The target is a response regulatory domain-containing protein from Actinomycetota: MGAMSDVVKHESGDVSVRKARILLYSDDRNVREKVRFAVGPTTHGQPIEWTETATHAAVTERLDNGTFDLVILDGEAAKVGGMAVARQMKHELYACPPILLLVGRPGDAWLATWSEADAAVSHPLDPFVVRDAVDSFFAPATA

The starting design is an 81-residue minibinder: MDEKMLEKLIKLADEEGFTNTQIDFITFELSELVDEYKVKDFDIVAEIVKFVKESVFNQPNQDPSSHELFKEKAEEIIKKN

The predicted pose of the binder on its target:
């Protein structure tokens, strides 16, 4: 007949998973959709939070007001191409996030080096190549 | 580089079939050279664009030395004029 005085511990199984924050720049909505579809909702099981931008001004605003784990830049974007954005980021940001550049064709890969991007994938976008490139920036989950 | 020359450069590069990635490279690099050497004649710029197409971008094994080749030849073309 002893009354139990202990607080009943409710075991909550919810663990908040930090999302992978990815900034995606292209003026072409079809390019942005192809990238998001290729990568899917997770990278190595980590949920992804996408920030899509269609203009250089929007990229600048988002970088000024947030942090990102990866920035994907379309080198084929009109008006201000991803290479120009990559060079500006590497020059101006103290702690520049990794940059994945989408170049215009396979032969343009050396231009990713010229732009100081951290990796490159060429158009036309192969979804398996895009996913593998994005995954390479994130650690697999460990046991 | 002034706006009129830049518009002509972009139009020519597009007509020559450059990717936008390649156009960004050539507009950046030529703008610096045009300003440094005070190039006024678009025919000089056009000659450089056609060299880059045939001797850099159309080559099968491009690497960072392609940048050095571009700069060396672009300056050579400018100085002969």
């Amino acid at each position: 007949m002893g009354a139990m005085s202990d607080v009943v511990k409710h075991e909550s199984g919810d663990v908040s998973v930090r999302k992978a924050r990815i900034l995606l720049y292209s003026d072409d909505r079809n390019v942005r959709e192809k990238v998001r579809f290729a990568v899917g909702p997770t990278t190595h099981g980590q949920p992804i939070e996408w920030t899509e931008t269609a203009t250089h001004a929007a990229v600048t605003e988002r970088l000024d007001n947030g942090t990102f784990d990866l920035v994907i830049l379309d080198g084929e974007a009109a008006k201000v191409g991803g290479m120009a954005v990559a060079r500006q980021m590497k020059h101006e940001l103290y702690a520049c996030p990794p940059i994945l550049l989408l170049v215009g064709r396979p032969g343009d890969a050396w231009l990713a080096t010229w732009s100081e991007a951290d990796a490159a994938v060429s158009h036309p976008l192969d979804p398996f190549v895009v996913r593998d490139a994005v995954d390479s920036f994130f650690a697999p989950a460990t046991a | 580089m002034d706006e009129k020359m830049l518009e002509k450069l972009i139009k020519l590069a597009d007509e020559e079939g450059f990717t936008n990635t390649q156009i960004d490279f050539i507009t950046f690099e030529l703008s610096e050279l045009v300003d440094e050497y005070k190039v006024k004649d678009f025919d000089i710029v056009a000659e450089i664009v056609k060299f880059v197409k045939e001797s850099v971008f159309n080559q099968p094994n491009q690497d960072p030395s392609s940048h050095e080749l571009f700069k060396e030849k672009a300056e050579e073309i400018i100085k002969k004029n």

The target site combines loops around Glu76, Gly81 and Gly104 with a helix bearing Asp108, Trp110, Leu111 and Trp114. The binder meets it mainly through helix 2. Below, residues numbered 75 or higher are the target's, and the others are the binder's. All structures and binding effects described here are computed, and none has been measured.

Each step modifies the incumbent, the best design so far. The first changes Phe28, which rests against target Arg87 and Trp114, to Arg. The variant performs about equally in silico and is not kept. Arginine retains both contacts, apparently at little net cost despite the like charge of Arg87.

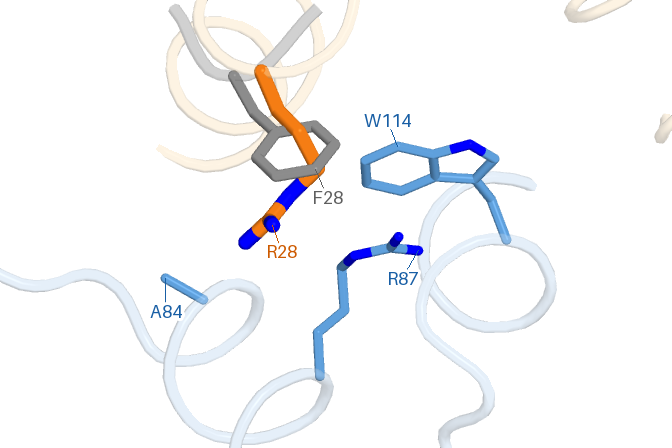
Phe28 to Arg, with the old side chain gray, the new one orange, and target Ala84, Arg87 and Trp114 blue. These views use one predicted model apiece and draw its polar contacts as dashes; the text goes by what most predictions agree on, which may be fewer bonds.

Step 2 combines Asn20 to Arg, Thr21 to Asn and Ser66 to Leu. Asn20 and Thr21 hydrogen-bond to target Glu76, Thr21 also bonds to the Gly75 and Gly104 backbones, and Ser66 touches Trp110. The result is a far poorer predicted binder. It cannot be placed reliably on the target, perhaps because those hydrogen bonds are disrupted.

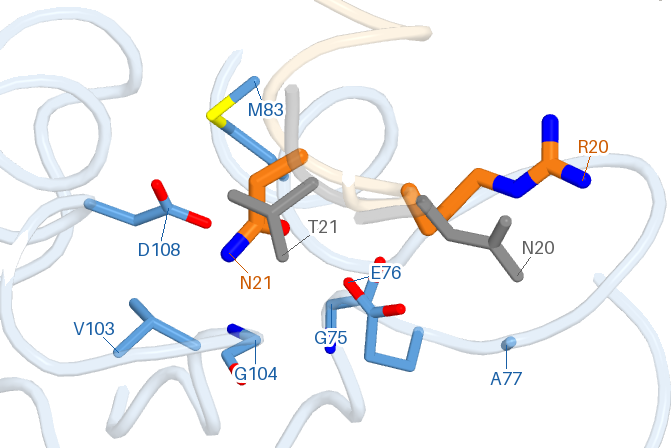
Thr21 to Asn and Asn20 to Arg, near target Gly75, Glu76 and Gly104.

Next, Asn20, bonded to target Glu76, becomes Tyr, and Val56, which grazes Trp110, becomes Met. This pair underperforms in silico. Methionine settles against Trp110, but tyrosine lacks asparagine's bond to the Glu76 backbone, a loss that may outweigh the added packing.

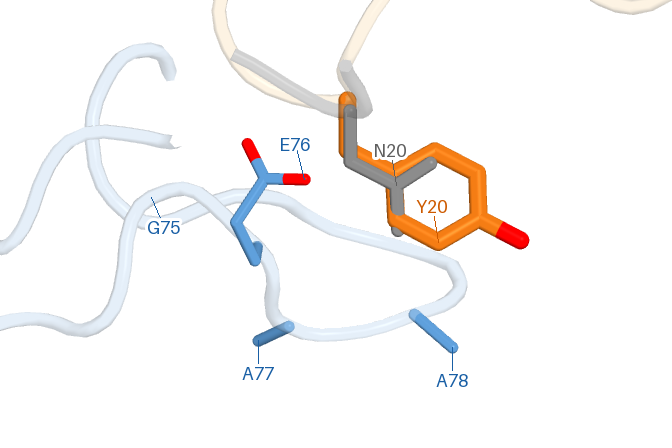
Asn20 to Tyr, beside target Glu76 and Ala77.

Step 4 changes Asp24 to Glu and Phe28 to Ile. Asp24 hydrogen-bonds to the target's Gly81 backbone, while Phe28 lies against Arg87 and Trp114. The variant outperforms the incumbent in silico and replaces it. Glu24 bonds to the backbones of Gly81, Met83 and Ala84, and Ile28 keeps only the Trp114 contact. The longer carboxylate plausibly reaches the start of a target helix, where free amide groups favor negative charge, although either substitution could supply the gain.

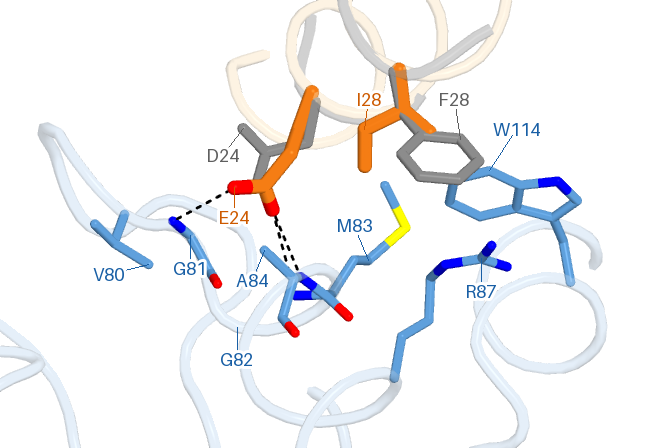
Asp24 to Glu and Phe28 to Ile, with target Gly81, Met83, Ala84 and Trp114.

In step 5, Thr21 to Glu accompanies Gln62 to Trp. Besides its hydrogen bonds, Thr21 fits against target Met83, Val103 and Leu111; Gln62 bonds to Trp110. The design underperforms badly in silico. No dependable binding mode emerges, possibly because the snug space around position 21 cannot hold a longer, charged side chain beside Glu76.

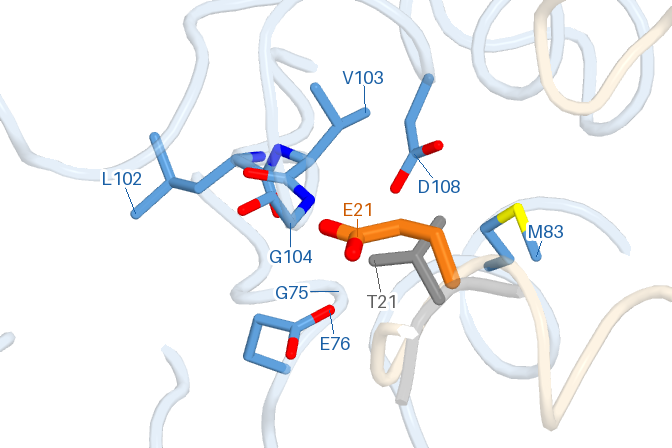
Thr21 to Glu, laid onto the earlier design's pose, among target Glu76, Met83 and Val103.

Step 6 makes Phe25 to Gly, Gln62 to Leu and Asp63 to Thr. Phe25 nestles against target Trp110, Leu111 and Trp114, while Gln62 bonds to Trp110 and Asp63 brushes it. A much poorer predicted binder results. Leu62 and Thr63 remain near Trp110, but Gly25 scarcely reaches the target, and Thr21, Glu29 and Ser66 also lose contacts. Removing the ring probably hollows out the hydrophobic center of the interface, and glycine may destabilize helix 2.

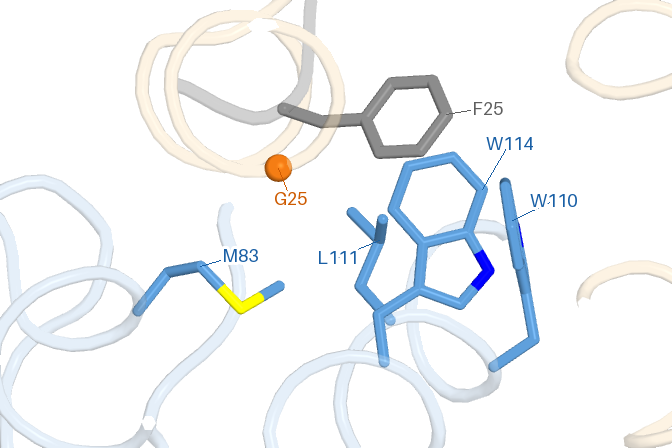
Phe25 to Gly, facing target Trp110, Leu111 and Trp114.

Thr19 to Asn and His67 to Met come next. Thr19 touches target Gly104 and Arg105 and bonds to Asp108; His67 leans on Trp114. Predicted binding is essentially unchanged, and the incumbent stays. Asn19 shifts its packing to Glu76 but keeps the Asp108 bond, and Met67 still meets Trp114, which may explain the tolerance.

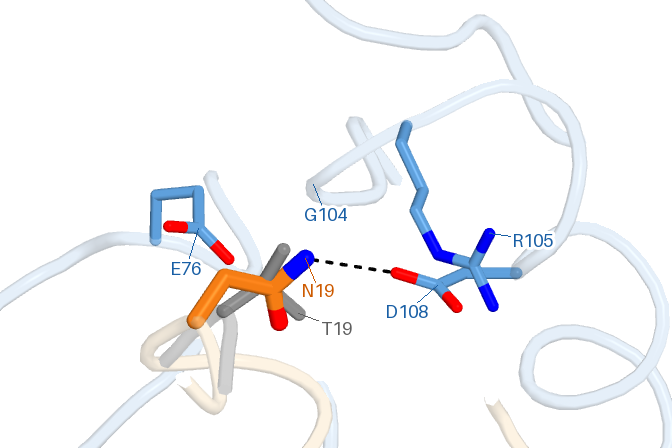
Thr19 to Asn, with target Glu76, Gly104, Arg105 and Asp108.

Step 8 introduces Phe25 to Leu, Phe57 to Trp and Ser66 to Asp. All three original residues contact target Trp110, and the Phe57 backbone also bonds to Arg105. In silico, the variant underperforms by a wide margin. Its placement is too uncertain to assign contacts, but reshaping several neighbors of Trp110 could spoil the fit around that ring.

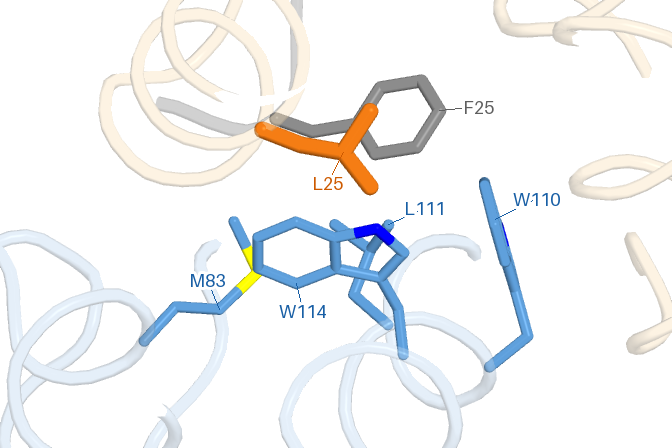
Phe25 to Leu, near target Trp110, Leu111 and Trp114.

Step 9 changes Thr21 to Lys, Glu24 to Phe and Ser66 to Thr. Thr21 and Glu24 both hydrogen-bond to target backbone, and Ser66 adjoins Trp110. This is a far poorer predicted binder, with no trustworthy bound arrangement. Lysine is probably too long for threonine's place, and the phenylalanine ring cannot replace glutamate's hydrogen bonds.

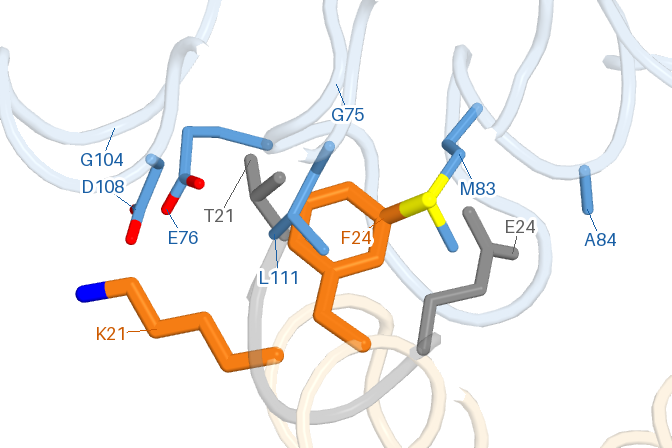
Thr21 to Lys and Glu24 to Phe, with target Glu76, Met83 and Ala84.

In step 10, Glu54, a helix 3 residue without persistent target contact, becomes Ile. The variant is a better predicted binder and becomes the incumbent. Ile54 makes no lasting contact either, so the interface does not explain the gain; an effect on the binder's own fold is possible.

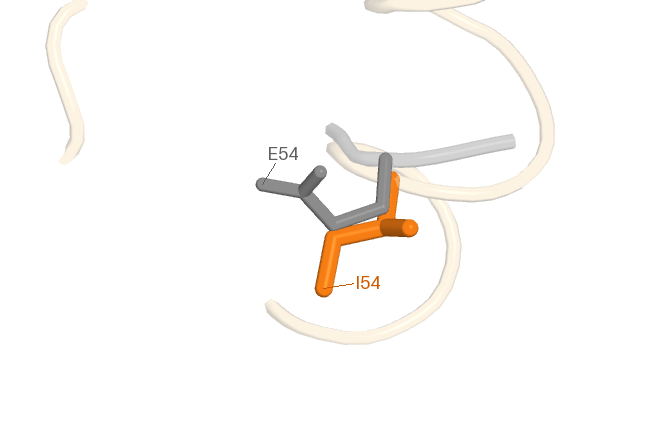
Glu54 to Ile, with no target residue close enough to draw.

Step 11 changes Asp63, a loop residue that only brushes target Trp110, to Glu. This conservative substitution underperforms heavily in silico. Glu63 touches Trp110 just as lightly, so the contacts offer no explanation, though the binder's loop may depend on the shorter side chain.

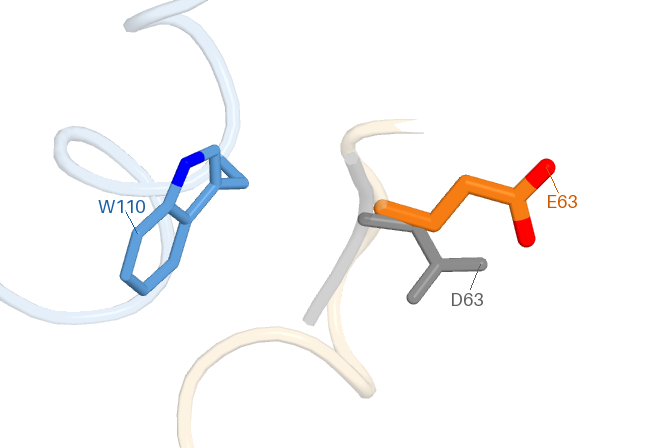
Asp63 to Glu, near target Trp110.

Step 12 alters helix 2 with Glu24 to Asp, Ile28 to Ala and Glu29 to Met. Glu24 grips the target backbone around Met83, while Ile28 and Glu29 lie against Trp114, the latter with a hydrogen bond. The outcome is a much poorer predicted binder. Asp24 and Ala28 hardly reach the target, and Met29 touches Trp114 without bonding. These losses likely outweigh a new contact between Pro64 and target Thr113.

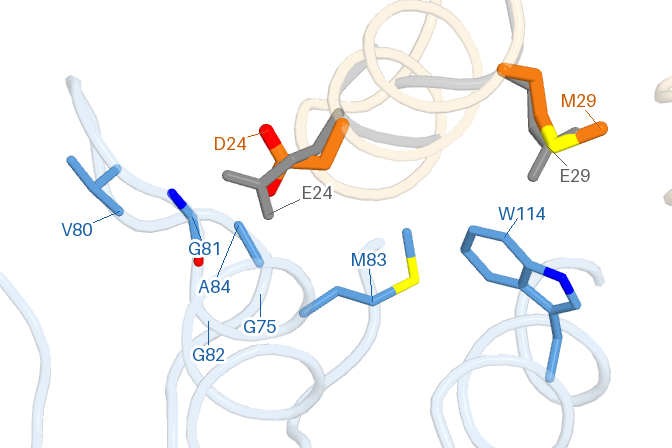
Glu24 to Asp and Glu29 to Met, with target Gly81, Met83, Ala84 and Trp114.

Step 13 brings Asn58 to Asp, Pro64 to Ser and Ser66 to Asn. Asn58 has no stable target contact, Pro64 skims Trp110 and Thr113, and Ser66 rests on Trp110. The combination outperforms the incumbent in silico and is carried forward. Asp58 stays off the target, Ser64 grazes Trp110, Asn66 lies against it, and Gln62 now touches Gly107. A small adjustment near the start of binder helix 4 may be responsible, but no single substitution can be credited.

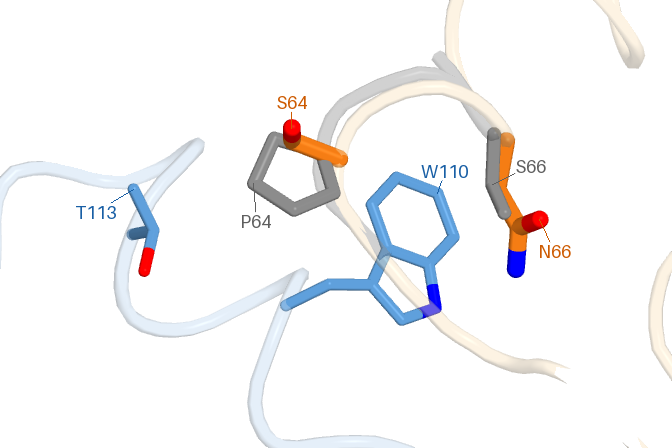
Ser66 to Asn and Pro64 to Ser, beside target Trp110 and Thr113.

Step 14 joins Thr19 to Leu, Phe57 to Ala and Asp63 to Glu. Thr19 bonds to target Asp108, Phe57 presses on Trp110, and Asp63 lightly touches the same ring. The design greatly underperforms in silico. Leu19 loses the Asp108 bond, Ala57 loses Trp110, and Thr21 parts from Val103. These losses may matter, but Glu63, still peripheral, is already damaging alone in step 11.

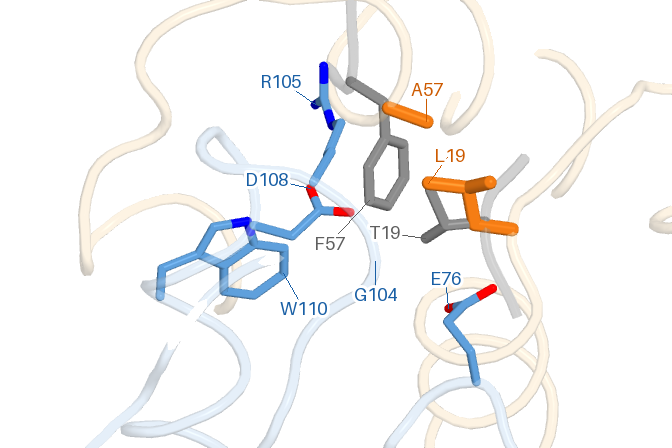
Thr19 to Leu and Phe57 to Ala, with target Arg105, Asp108 and Trp110.

Step 15 changes only Phe25, seated among target Trp110, Leu111 and Trp114, to Ile. The variant is a far poorer predicted binder and finds no convincing position on the target. Hydrophobicity alone seems insufficient: a smaller, branched side chain probably cannot match a flat ring against the tryptophans.

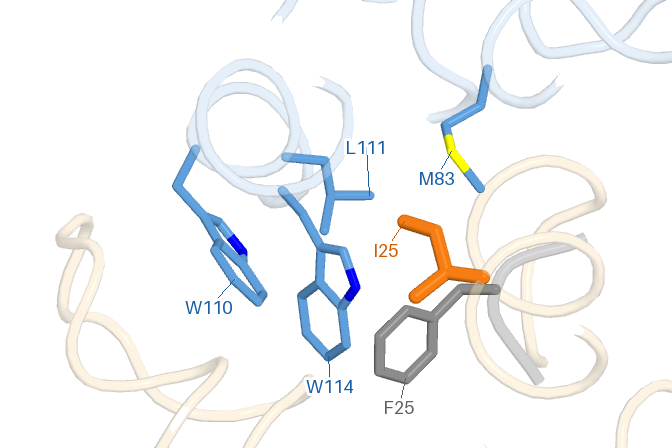
Phe25 to Ile, among target Met83, Trp110, Leu111 and Trp114.

Step 16 makes Thr21 to Ser, Glu24 to Asp and Asn66 to Thr. Thr21 and Glu24 bond to target backbone, Thr21 also touches Val103 and Leu111, and Asn66 meets Trp110. In silico, the result underperforms severely. Thr66 keeps its contact. Ser21 still bonds to Gly75 and Glu76 and touches Met83, but loses Gly104, Val103 and Leu111, while Asp24 bonds only to Ala84. Both shortened side chains seem too small for their places.

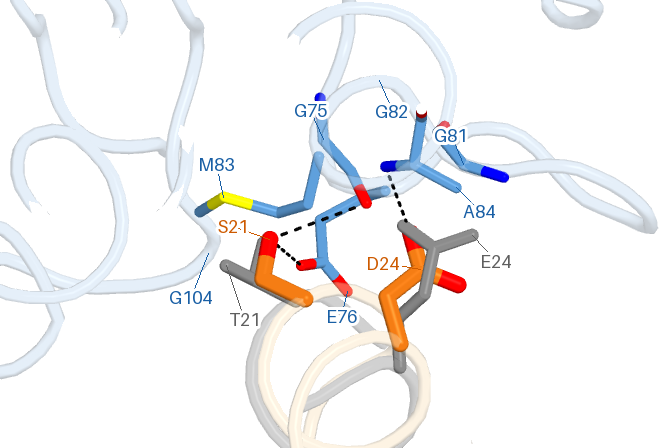
Thr21 to Ser and Glu24 to Asp, with target Gly75, Glu76, Ala84 and Gly104.

The best design overall is the incumbent from step 13: MDEKMLEKLIKLADEEGFTNTQIEFITIELSELVDEYKVKDFDIVAEIVKFVKISVFDQPNQDSSNHELFKEKAEEIIKKN

It carries Asp24 to Glu, Phe28 to Ile, Glu54 to Ile, Asn58 to Asp, Pro64 to Ser and Ser66 to Asn. It is a far better predicted binder than the starting design, with a confidently modelled interface.

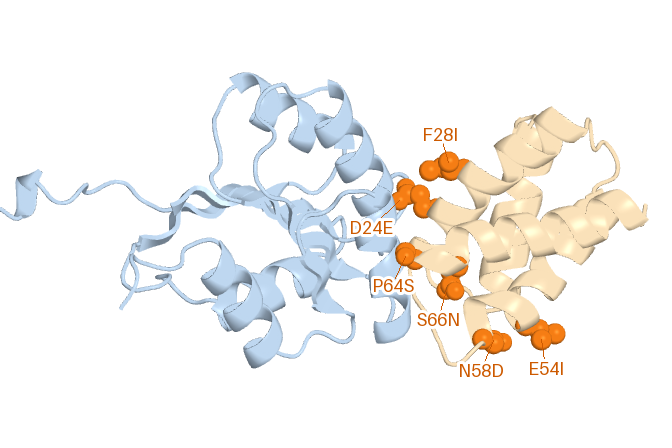
The final complex, with the target pale blue, the binder pale orange and the substituted side chains as orange spheres.

Against this target, the predictions favor polar anchors beside an aromatic center. Binder position 21 suits threonine, which combines hydrogen bonding near target Glu76 with close packing. Position 24 suits glutamate, long enough to reach the backbone of Gly81, Met83 and Ala84, and position 25 suits phenylalanine against Trp110, Leu111 and Trp114. Around these, the favored design keeps polar residues at 19, 20 and 22 for target Asp108 and Glu76, Ile28 against Trp114, and Phe57 against Trp110.

The clearest substitutions to avoid are Phe25 to Ile and Asp63 to Glu, each tested alone. Combined substitutions also argue against resizing Thr21, replacing Glu24 or adding bulk at Asn20. Finally, the predictions favor isoleucine at 54 and aspartate at 63, although neither makes substantial contact with the target.